The target was large ribosomal subunit protein uL1 from the Microgenomates group, possibly just one domain of it.

Target sequence: MEEQPHVAKAPRGPREPKARSKKYKEAKAKIDKSKLYSLEEAVKLVKSTSYSKFDGTVELHLTVKKEGLSVQVSLPHSTGKTKKIEIANEGTIKKLEAGKIDFDVLLATPDMMPKLVPFAKLLGPRGLMPNPKNGSLIKKLEDAKNFSADTVVVKTEKKAPLIHTVVGKVSQKENELTQNTNSLLEAINRRQIIKAYMKPTMGPSVKLAVN

Starting binder, a 70-residue minibinder: YDRLDMIIDIYLNYIRYYPNDEEMRRTFGKQMVRAILRYLERGIEPDESLFSEDELELARELWREVEAEQ

This is the structural model for those sequences.
């Protein structure tokens, strides 16, 4: 047996695909990819390197130590996504029987739960099972108006210790993006995080110092 | 693993969330008991190891109440 493949520690392989635009390359030049940026620096860079004319999202990409992490976090600021809230009713049950889910949050009273629990295998992986921890299990229908959609469930991807989530819009104030990101990092437990990147929808990623 | 055991786990987690709210504990406890009874009619038994002693006592009390309602 002659030799294991060995890889020189060059930053890049033979030749990158030519799919990247001039705008991407210009934005990437502003970033030192070997540097761990503070959260405040990273937010400023993401806002300055986002080259889309449309308001993009700011994404947080994490590599964590173990698979199967699932945490609930209440973000201090909206992420700018419109969420469709459904209050469970008989029409909801008919949709679930057909395997149709057209809502982002499901609220339910206790009397609806016997009809919803058979769908736990459908609802659970999507984070849609009504849950008293995030307030989606409401005692009375009138309590639905008190529900806050800013409580989110953040999970690792299936079969991978990776988390991809949104912390806000590029147009949001720097402090809002910073505070949302800090809340997510603390909820996940910073000691679980191996690598963290922040990126806009249209633009390069920035490596974060999380400790 | 079993569908009944999954349903029991859901209801027990709700009951445990409300340690001092007897109305909520009894509501979810009765819903759990009704599910257990439906599965017993089909010959499927619950895994009693899912329950604490206090939860077993609650389930026995609510079992009698659910049967009396019929």
């Amino acid at each position: 047996m002659e030799e294991q493949p060995h890889v020189a520690k060059a930053p890049r392989g033979p030749r990158e695909p030519k799919a990247r635009s001039k705008k991407y390359k210009e934005a990437k030049a502003k970033i030192d990819k070997s540097k761990l940026y503070s959260l405040e620096e990273a937010v400023k860079l993401v806002k300055s390197t986002s080259y889309s004319k449309f308001d993009g999202t700011v994404e947080l990409h994490l590599t964590v130590k173990k698979e199967g992490l699932s945490v609930q976090v209440s973000l201090p600021h909206s992420t700018g996504k419109t969420k469709k809230i459904e209050i469970a009713n008989e029409g909801t049950i008919k949709k679930l029987e057909a395997g149709k889910i057209d809502f982002d949050v499901l609220l339910a009273t206790p009397d609806m739960m016997p009809k919803l629990v058979p769908f736990a295998k459908l609802l659970g992986p999507r984070g849609l099972m009504p849950n008293p921890k995030n307030g989606s299990l409401i005692k009375k229908l009138e309590d639905a108006k008190n529900f806050s959609a800013d409580t989110v469930v953040v999970k690792t991807e299936k079969k991978a210790p990776l988390i991809h989530t949104v912390v806000g819009k590029v147009s949001q104030k720097e402090n809002e993006l910073t505070q949302n990101t800090n809340s997510l990092l603390e909820a996940i437990n910073r000691r679980q995080i191996i690598k963290a990147y922040m990126k806009p929808t249209m633009g390069p990623s920035v490596k974060l110092a999380v400790n | 693993y079993d569908r009944l055991d999954m349903i029991i786990d859901i209801y027990l987690n709700y009951i445990r969330y409300y340690p001092n709210d007897e109305e909520m504990r009894r509501t979810f406890g009765k819903q759990m008991v009704r599910a257990i009874l439906r599965y017993l009619e089909r010959g499927i038994e619950p895994d009693e190891s899912l329950f604490s002693e206090d939860e077993l006592e609650l389930a026995r009390e609510l079992w009698r109440e659910v049967e009396a309602e019929q």

The site was largely nonpolar. Target helices supplied P110, D111, M113, P114, V117, A120, K121, P132 and K133, while loops supplied P118, M129, P130, L137 and K139. The binder met it with its first two helices and the loop between them. Below, residues numbered above 100 are the target's and the rest are the binder's.

Every structure and effect described here was computed, not measured. Each mutant was built on the current lead, meaning the best design up to that point, and compared with it.

## Mutant 1: positions 18 and 21

With Y to Q at position 18 and D to F at position 21, the binder was predicted to bind far less well than the starting design. Y18, on helix 1, had rested against target P132, and D21, in the loop, had formed a salt bridge with K139. The mutant could not be placed reliably, so its contacts were unknown. Glutamine offers proline no ring to stack on and phenylalanine cannot pair with a lysine's charge, so either loss may have mattered.

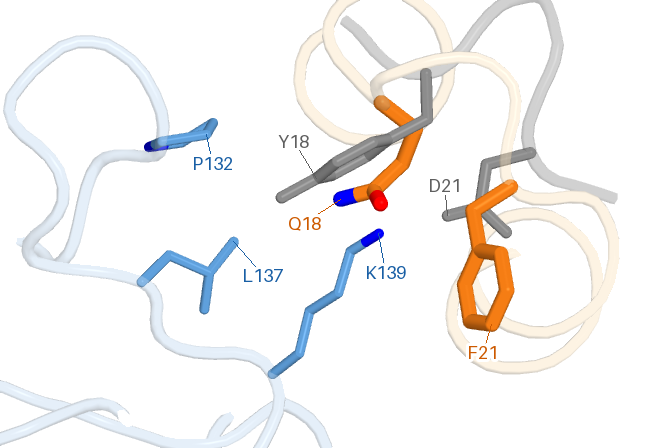
Y to Q at position 18 and D to F at position 21, overlaid on the earlier pose near target P132, L137 and K139, with old side chains gray, new ones orange and target residues blue. Here and below, any dashes link polar atoms that lie close in one sampled model; the description keeps to bonds found in a majority of the models.

## Mutant 2: positions 18 and 28

For Y to R at position 18 with F to Y at position 28, the predicted binding outlook was strongly negative. No dependable pose emerged. Arginine replaced the ring against P132 with a flexible, charged chain. F28, on helix 2, had nestled among P110, M113 and L137, greasy surroundings that might poorly accommodate an added hydroxyl. Both edits were dropped.

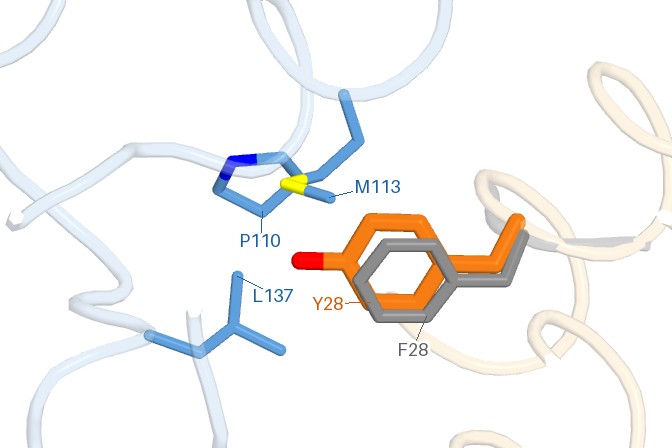
F to Y at position 28, overlaid on the earlier pose beside target P110, M113 and L137.

## Mutant 3: positions 10 and 14

I to L at position 10 and Y to R at position 14 made modelled binding much worse. On helix 1, I10 had touched V117 and M129, while Y14 had lain against M113, P132 and L137 and hydrogen-bonded to the backbone of P130. The new binding mode was uncertain. Putting a charge among those nonpolar residues looked like the harsher change, though leucine's different branching could not be ruled out.

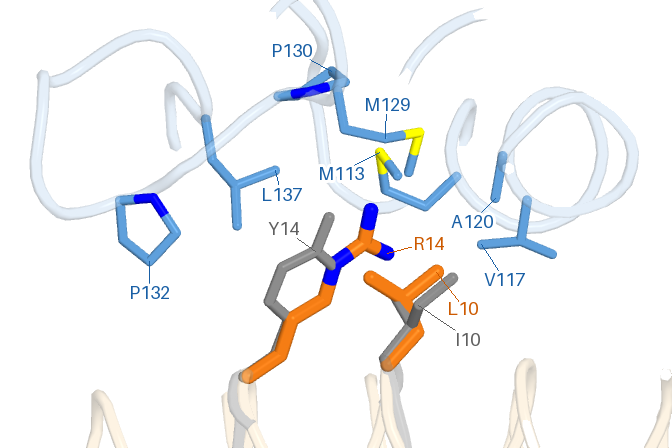
I to L at position 10 and Y to R at position 14, overlaid on the earlier pose among target M113, V117, M129, P130, P132 and L137.

## Mutant 4: positions 14 and 24

Y to Q at position 14 plus M to W at position 24 was likely a major setback for binding. Again the model found no convincing arrangement. Glutamine can hydrogen-bond, but lacks the broad face Y14 had presented to the target. M24, on helix 2, had fitted against P110 and K139, where a rigid tryptophan may have been too bulky.

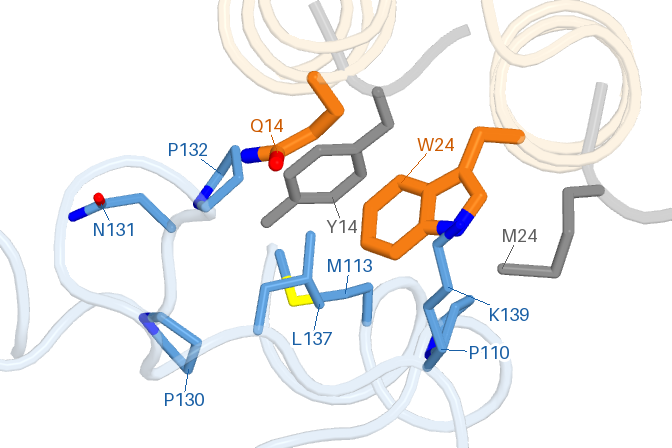
Y to Q at position 14 and M to W at position 24, with target P110, M113, P130, P132, L137 and K139.

## Mutant 5: positions 17 and 31

Carrying Y to F at position 17 and Q to Y at position 31, the binder outperformed the current lead in predicted binding. F17, on helix 1, touched P132 and K133 just as tyrosine had, so the hydroxyl seemed dispensable. On helix 2, Y31 kept glutamine's hydrogen bond to the P110 backbone and its contact with P114, and also packed against P110.

Aromatic rings sit well on prolines, which could explain the gain, although neither edit was tested alone. Both were carried forward in the new lead.

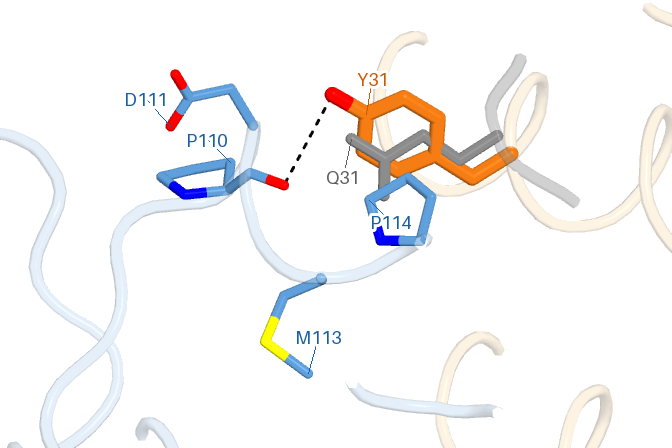
Q to Y at position 31, with target P110, D111, M113 and P114.

## Mutant 6: positions 17 and 24

The computed outlook for F to Q at position 17 with M to L at position 24 was sharply negative. Q17 still reached P132 and K133, and L24 still reached P110 and K139. However, the binder shifted, and two contacts present in the lead disappeared: I10 with M129, and Y18 with K139. Keeping the same neighbors evidently did not guarantee the same fit. A flat ring at 17 or a flexible methionine at 24 may have helped seat the helices.

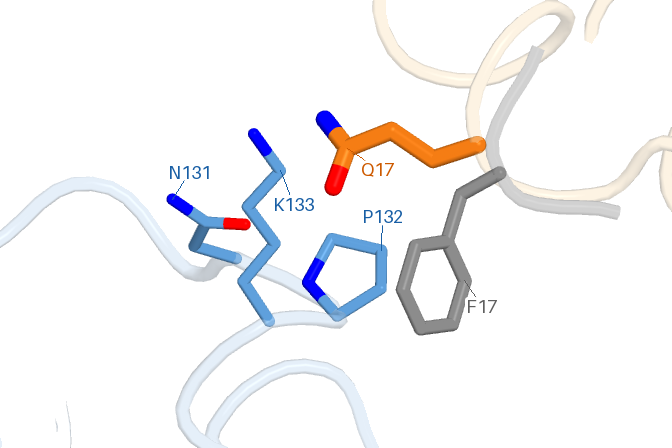
F to Q at position 17, with target N131, P132 and K133.

## Mutant 7: positions 3 and 11

R to Y at position 3 together with Y to N at position 11 greatly weakened predicted binding. In the current lead, R3 near the start of helix 1 hydrogen-bonded to the P118 backbone, and Y11 covered V117. The mutant had no trustworthy pose. Small, polar asparagine is a poor partner for valine, and tyrosine may not have fitted at position 3.

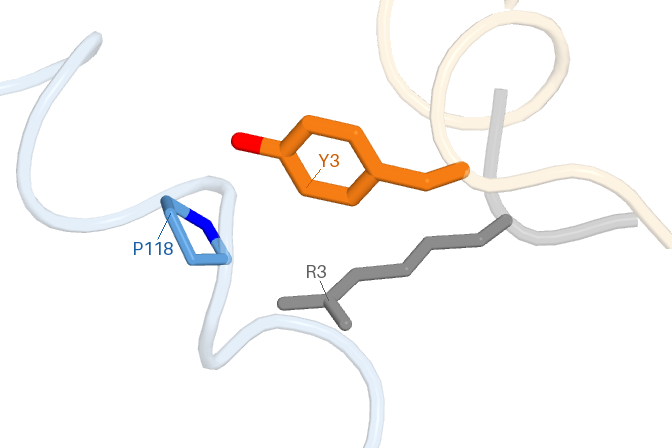
R to Y at position 3, beside target P118.

## Mutant 8: positions 3 and 31

R to Y at position 3, this time with Y to S at position 31, was likely a large step backward in binding. Its placement was also unresolved. Serine is probably too short to span P110 and P114 as Y31 had. Tyrosine at 3 had now appeared in two poor mutants, but each had another plausible cause, and the lead kept its arginine.

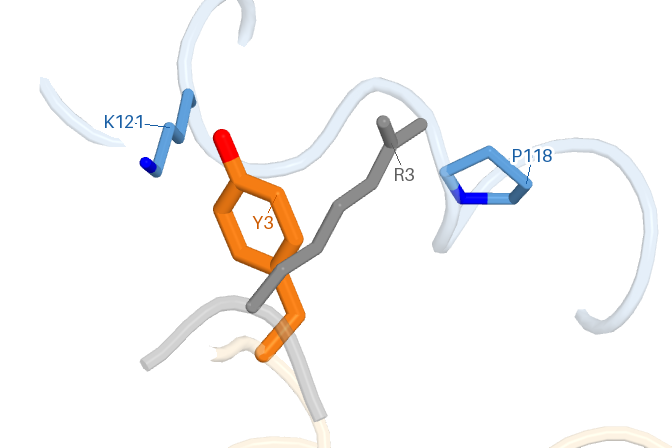
R to Y at position 3, overlaid on the earlier pose near target P118 and K121.

## Mutant 9: positions 10 and 11

With I to Y at position 10 and Y to F at position 11, the binder fell short of the current lead in modelled binding. Y10 kept V117 and M129 and added A120, while F11 kept V117 and added M113 and P114. Elsewhere, M6 gained P118 and Y31 gained D111, but Y18 lost K139.

The broader contact did not account for the decline. One possibility was that a ring at 10 took up more room than suited helix 1. Neither edit was kept.

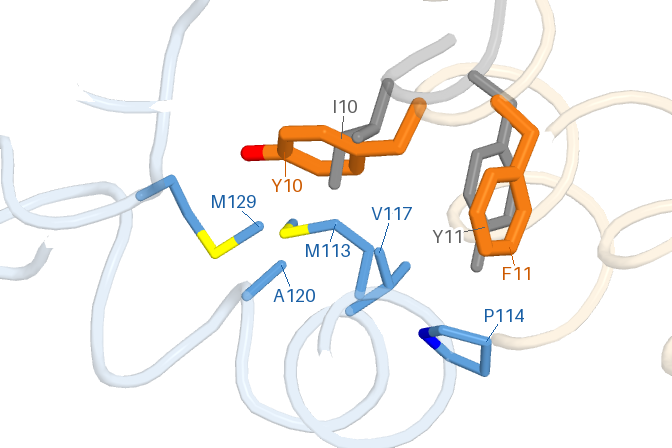
I to Y at position 10 and Y to F at position 11, with target M113, P114, V117, A120 and M129.

## Mutant 10: positions 3 and 19

For R to L at position 3 with P to K at position 19, the predicted binding outlook was positive. L3 gave up arginine's hydrogen bond to the P118 backbone and instead packed against P118 and K121. Leucine suits a proline ring and the hydrocarbon stem of lysine, and it removed a positive charge from beside K121.

Loop position 19 had no consistent target contact before or after, though replacing proline could have acted through the binder's own shape. The credit therefore could not be divided, and both edits entered the new lead.

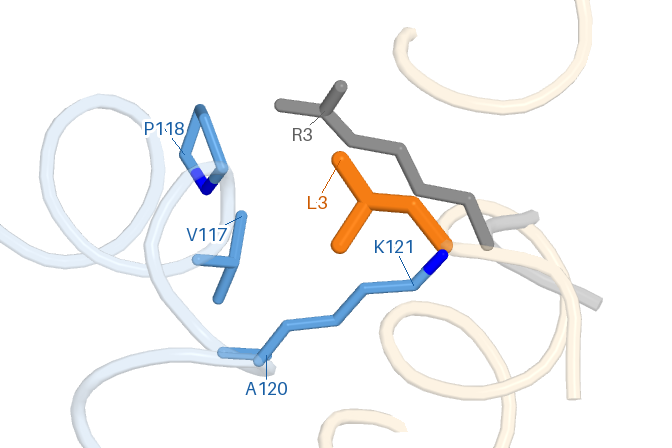
R to L at position 3, with target V117, P118, A120 and K121.

## Mutant 11: positions 10 and 31

I to Y at position 10 and Y to V at position 31 made expected binding far worse. Y10 touched A120 and M129 but no longer V117. V31 still met P110 and P114, without the backbone hydrogen bond.

The effects spread further: Y11 lost V117, Y14 lost its bond to P130, and L3 traded K121 for V117. Binder E23 gained packing and a salt bridge with K139, apparently too little to make up for the disturbed center.

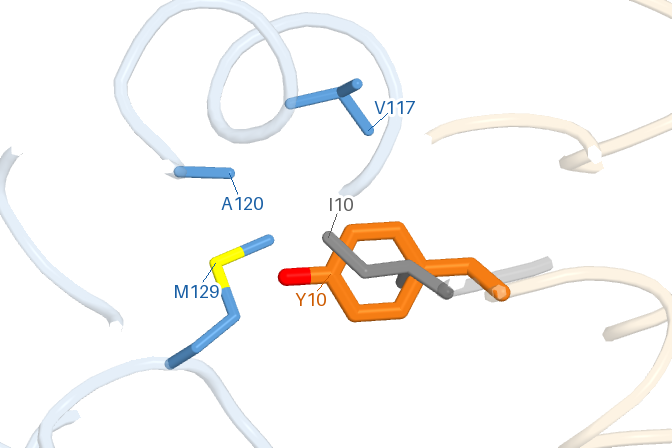
I to Y at position 10, with target V117, A120 and M129.

## Mutant 12: positions 17 and 21

F to I at position 17 plus D to W at position 21 was likely a severe setback for binding. No reliable complex was predicted. Isoleucine kept position 17 nonpolar but removed the ring against P132 and K133. Tryptophan could not form the salt bridge to K139, a limitation it shared with the phenylalanine in mutant 1.

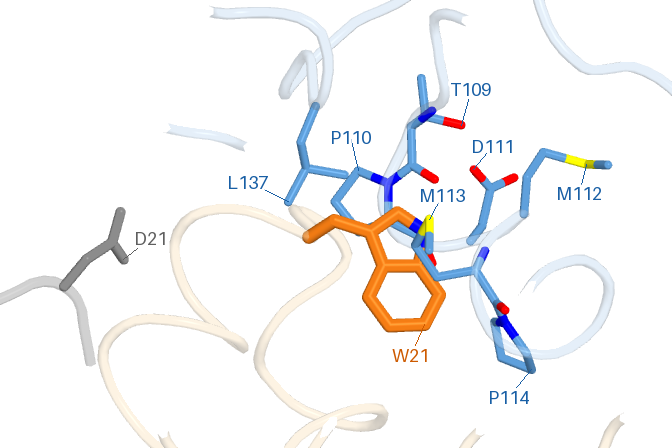
D to W at position 21, overlaid on the earlier pose with target residues including P110, D111, M113 and L137.

## Mutant 13: positions 2 and 14

Carrying D to N at position 2 and Y to R at position 14, the binder trailed the current lead by a wide margin in predicted binding. The model could not settle on a pose. D2, just ahead of helix 1, had only grazed K121. That made the loss of Y14's packing and hydrogen bond the more plausible cause, in line with mutant 3.

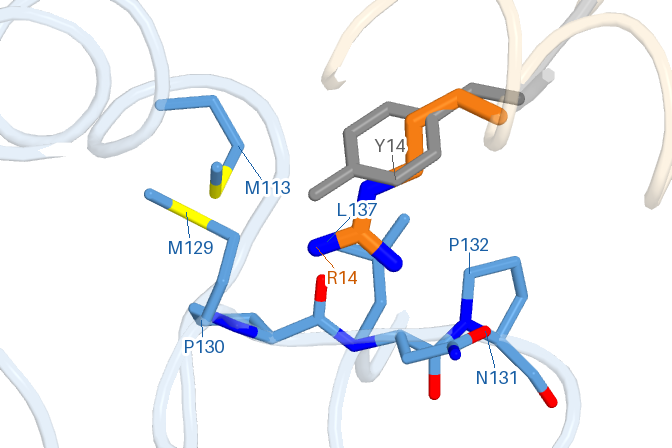
Y to R at position 14, overlaid on the earlier pose among target M113, M129, P130, P132 and L137.

## Mutant 14: positions 11 and 14

The modelled outlook for Y to R at position 11 with Y to F at position 14 was very unfavorable, and the binder's position was uncertain. F14 retained the ring but had no hydroxyl to offer the P130 backbone. R11 brought a charge to the position that had covered V117. Since either could have been costly, this did not establish that the hydroxyl was essential.

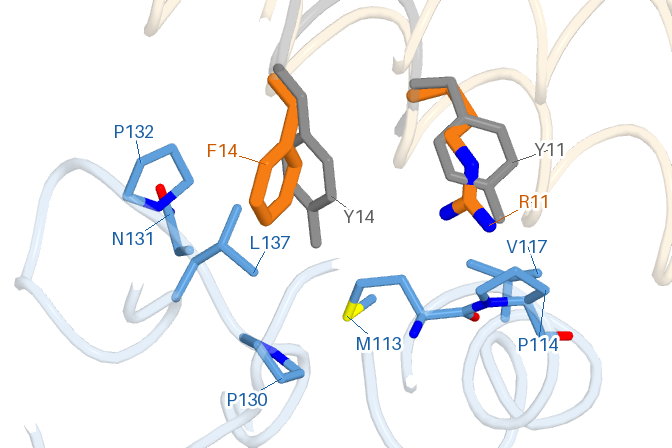
Y to R at position 11 and Y to F at position 14, overlaid on the earlier pose near target M113, V117, P130, P132 and L137.

## Mutant 15: positions 7 and 10

I to W at position 7 and I to W at position 10 left predicted binding much poorer, with no well-defined pose. Both isoleucines had sat against V117, with I10 also touching M129. Two tryptophans one helical turn apart probably crowded that surface, despite being hydrophobic.

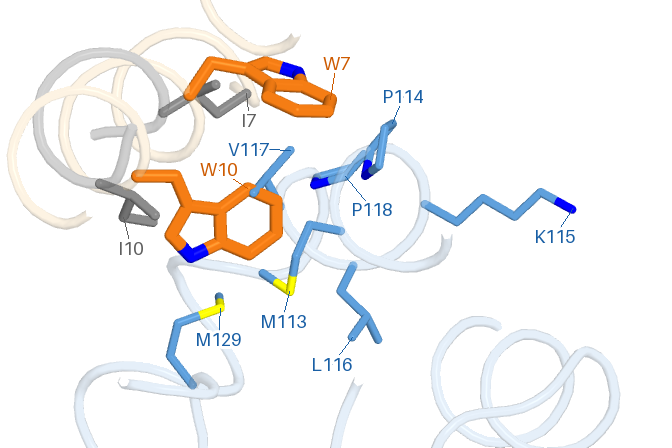
I to W at positions 7 and 10, overlaid on the earlier pose near target M113, P114, V117, P118 and M129.

## The best design and what the target favored

Mutant 10 was the best overall. It carried R to L at position 3, Y to F at position 17, P to K at position 19 and Q to Y at position 31. Its interface was confidently modelled, and it was predicted to bind far better than the starting design.

Final sequence: YDLLDMIIDIYLNYIRFYKNDEEMRRTFGKYMVRAILRYLERGIEPDESLFSEDELELARELWREVEAEQ

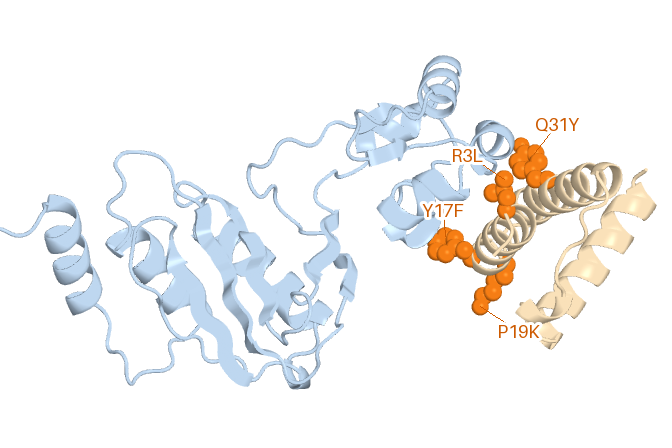
The final complex, with the target pale blue, the binder pale orange and side chains that differ from the start as orange spheres.

Because edits came in pairs, preferences at single positions remained inferences. Along helix 1, the predictions favored aliphatic side chains against the target's P118, K121, A120, V117 and M129, supplied by L3, M6, I7 and I10, with an aromatic at 11 also covering V117. At the center they favored Y14, which combined nonpolar packing with a bond to the P130 backbone, and aromatics at 17 and 18 against P132.

Beyond that helix, they favored an acid at 21 for K139, flexible M24 beside P110 and K139, F28 against P110, M113 and L137, and Y31 across P110 and P114. The changes to avoid, on these predictions, were replacing Y14, swapping the interface rings for polar or smaller side chains, losing the charge at 21, and forcing large rings into positions 3, 7, 10 or 24.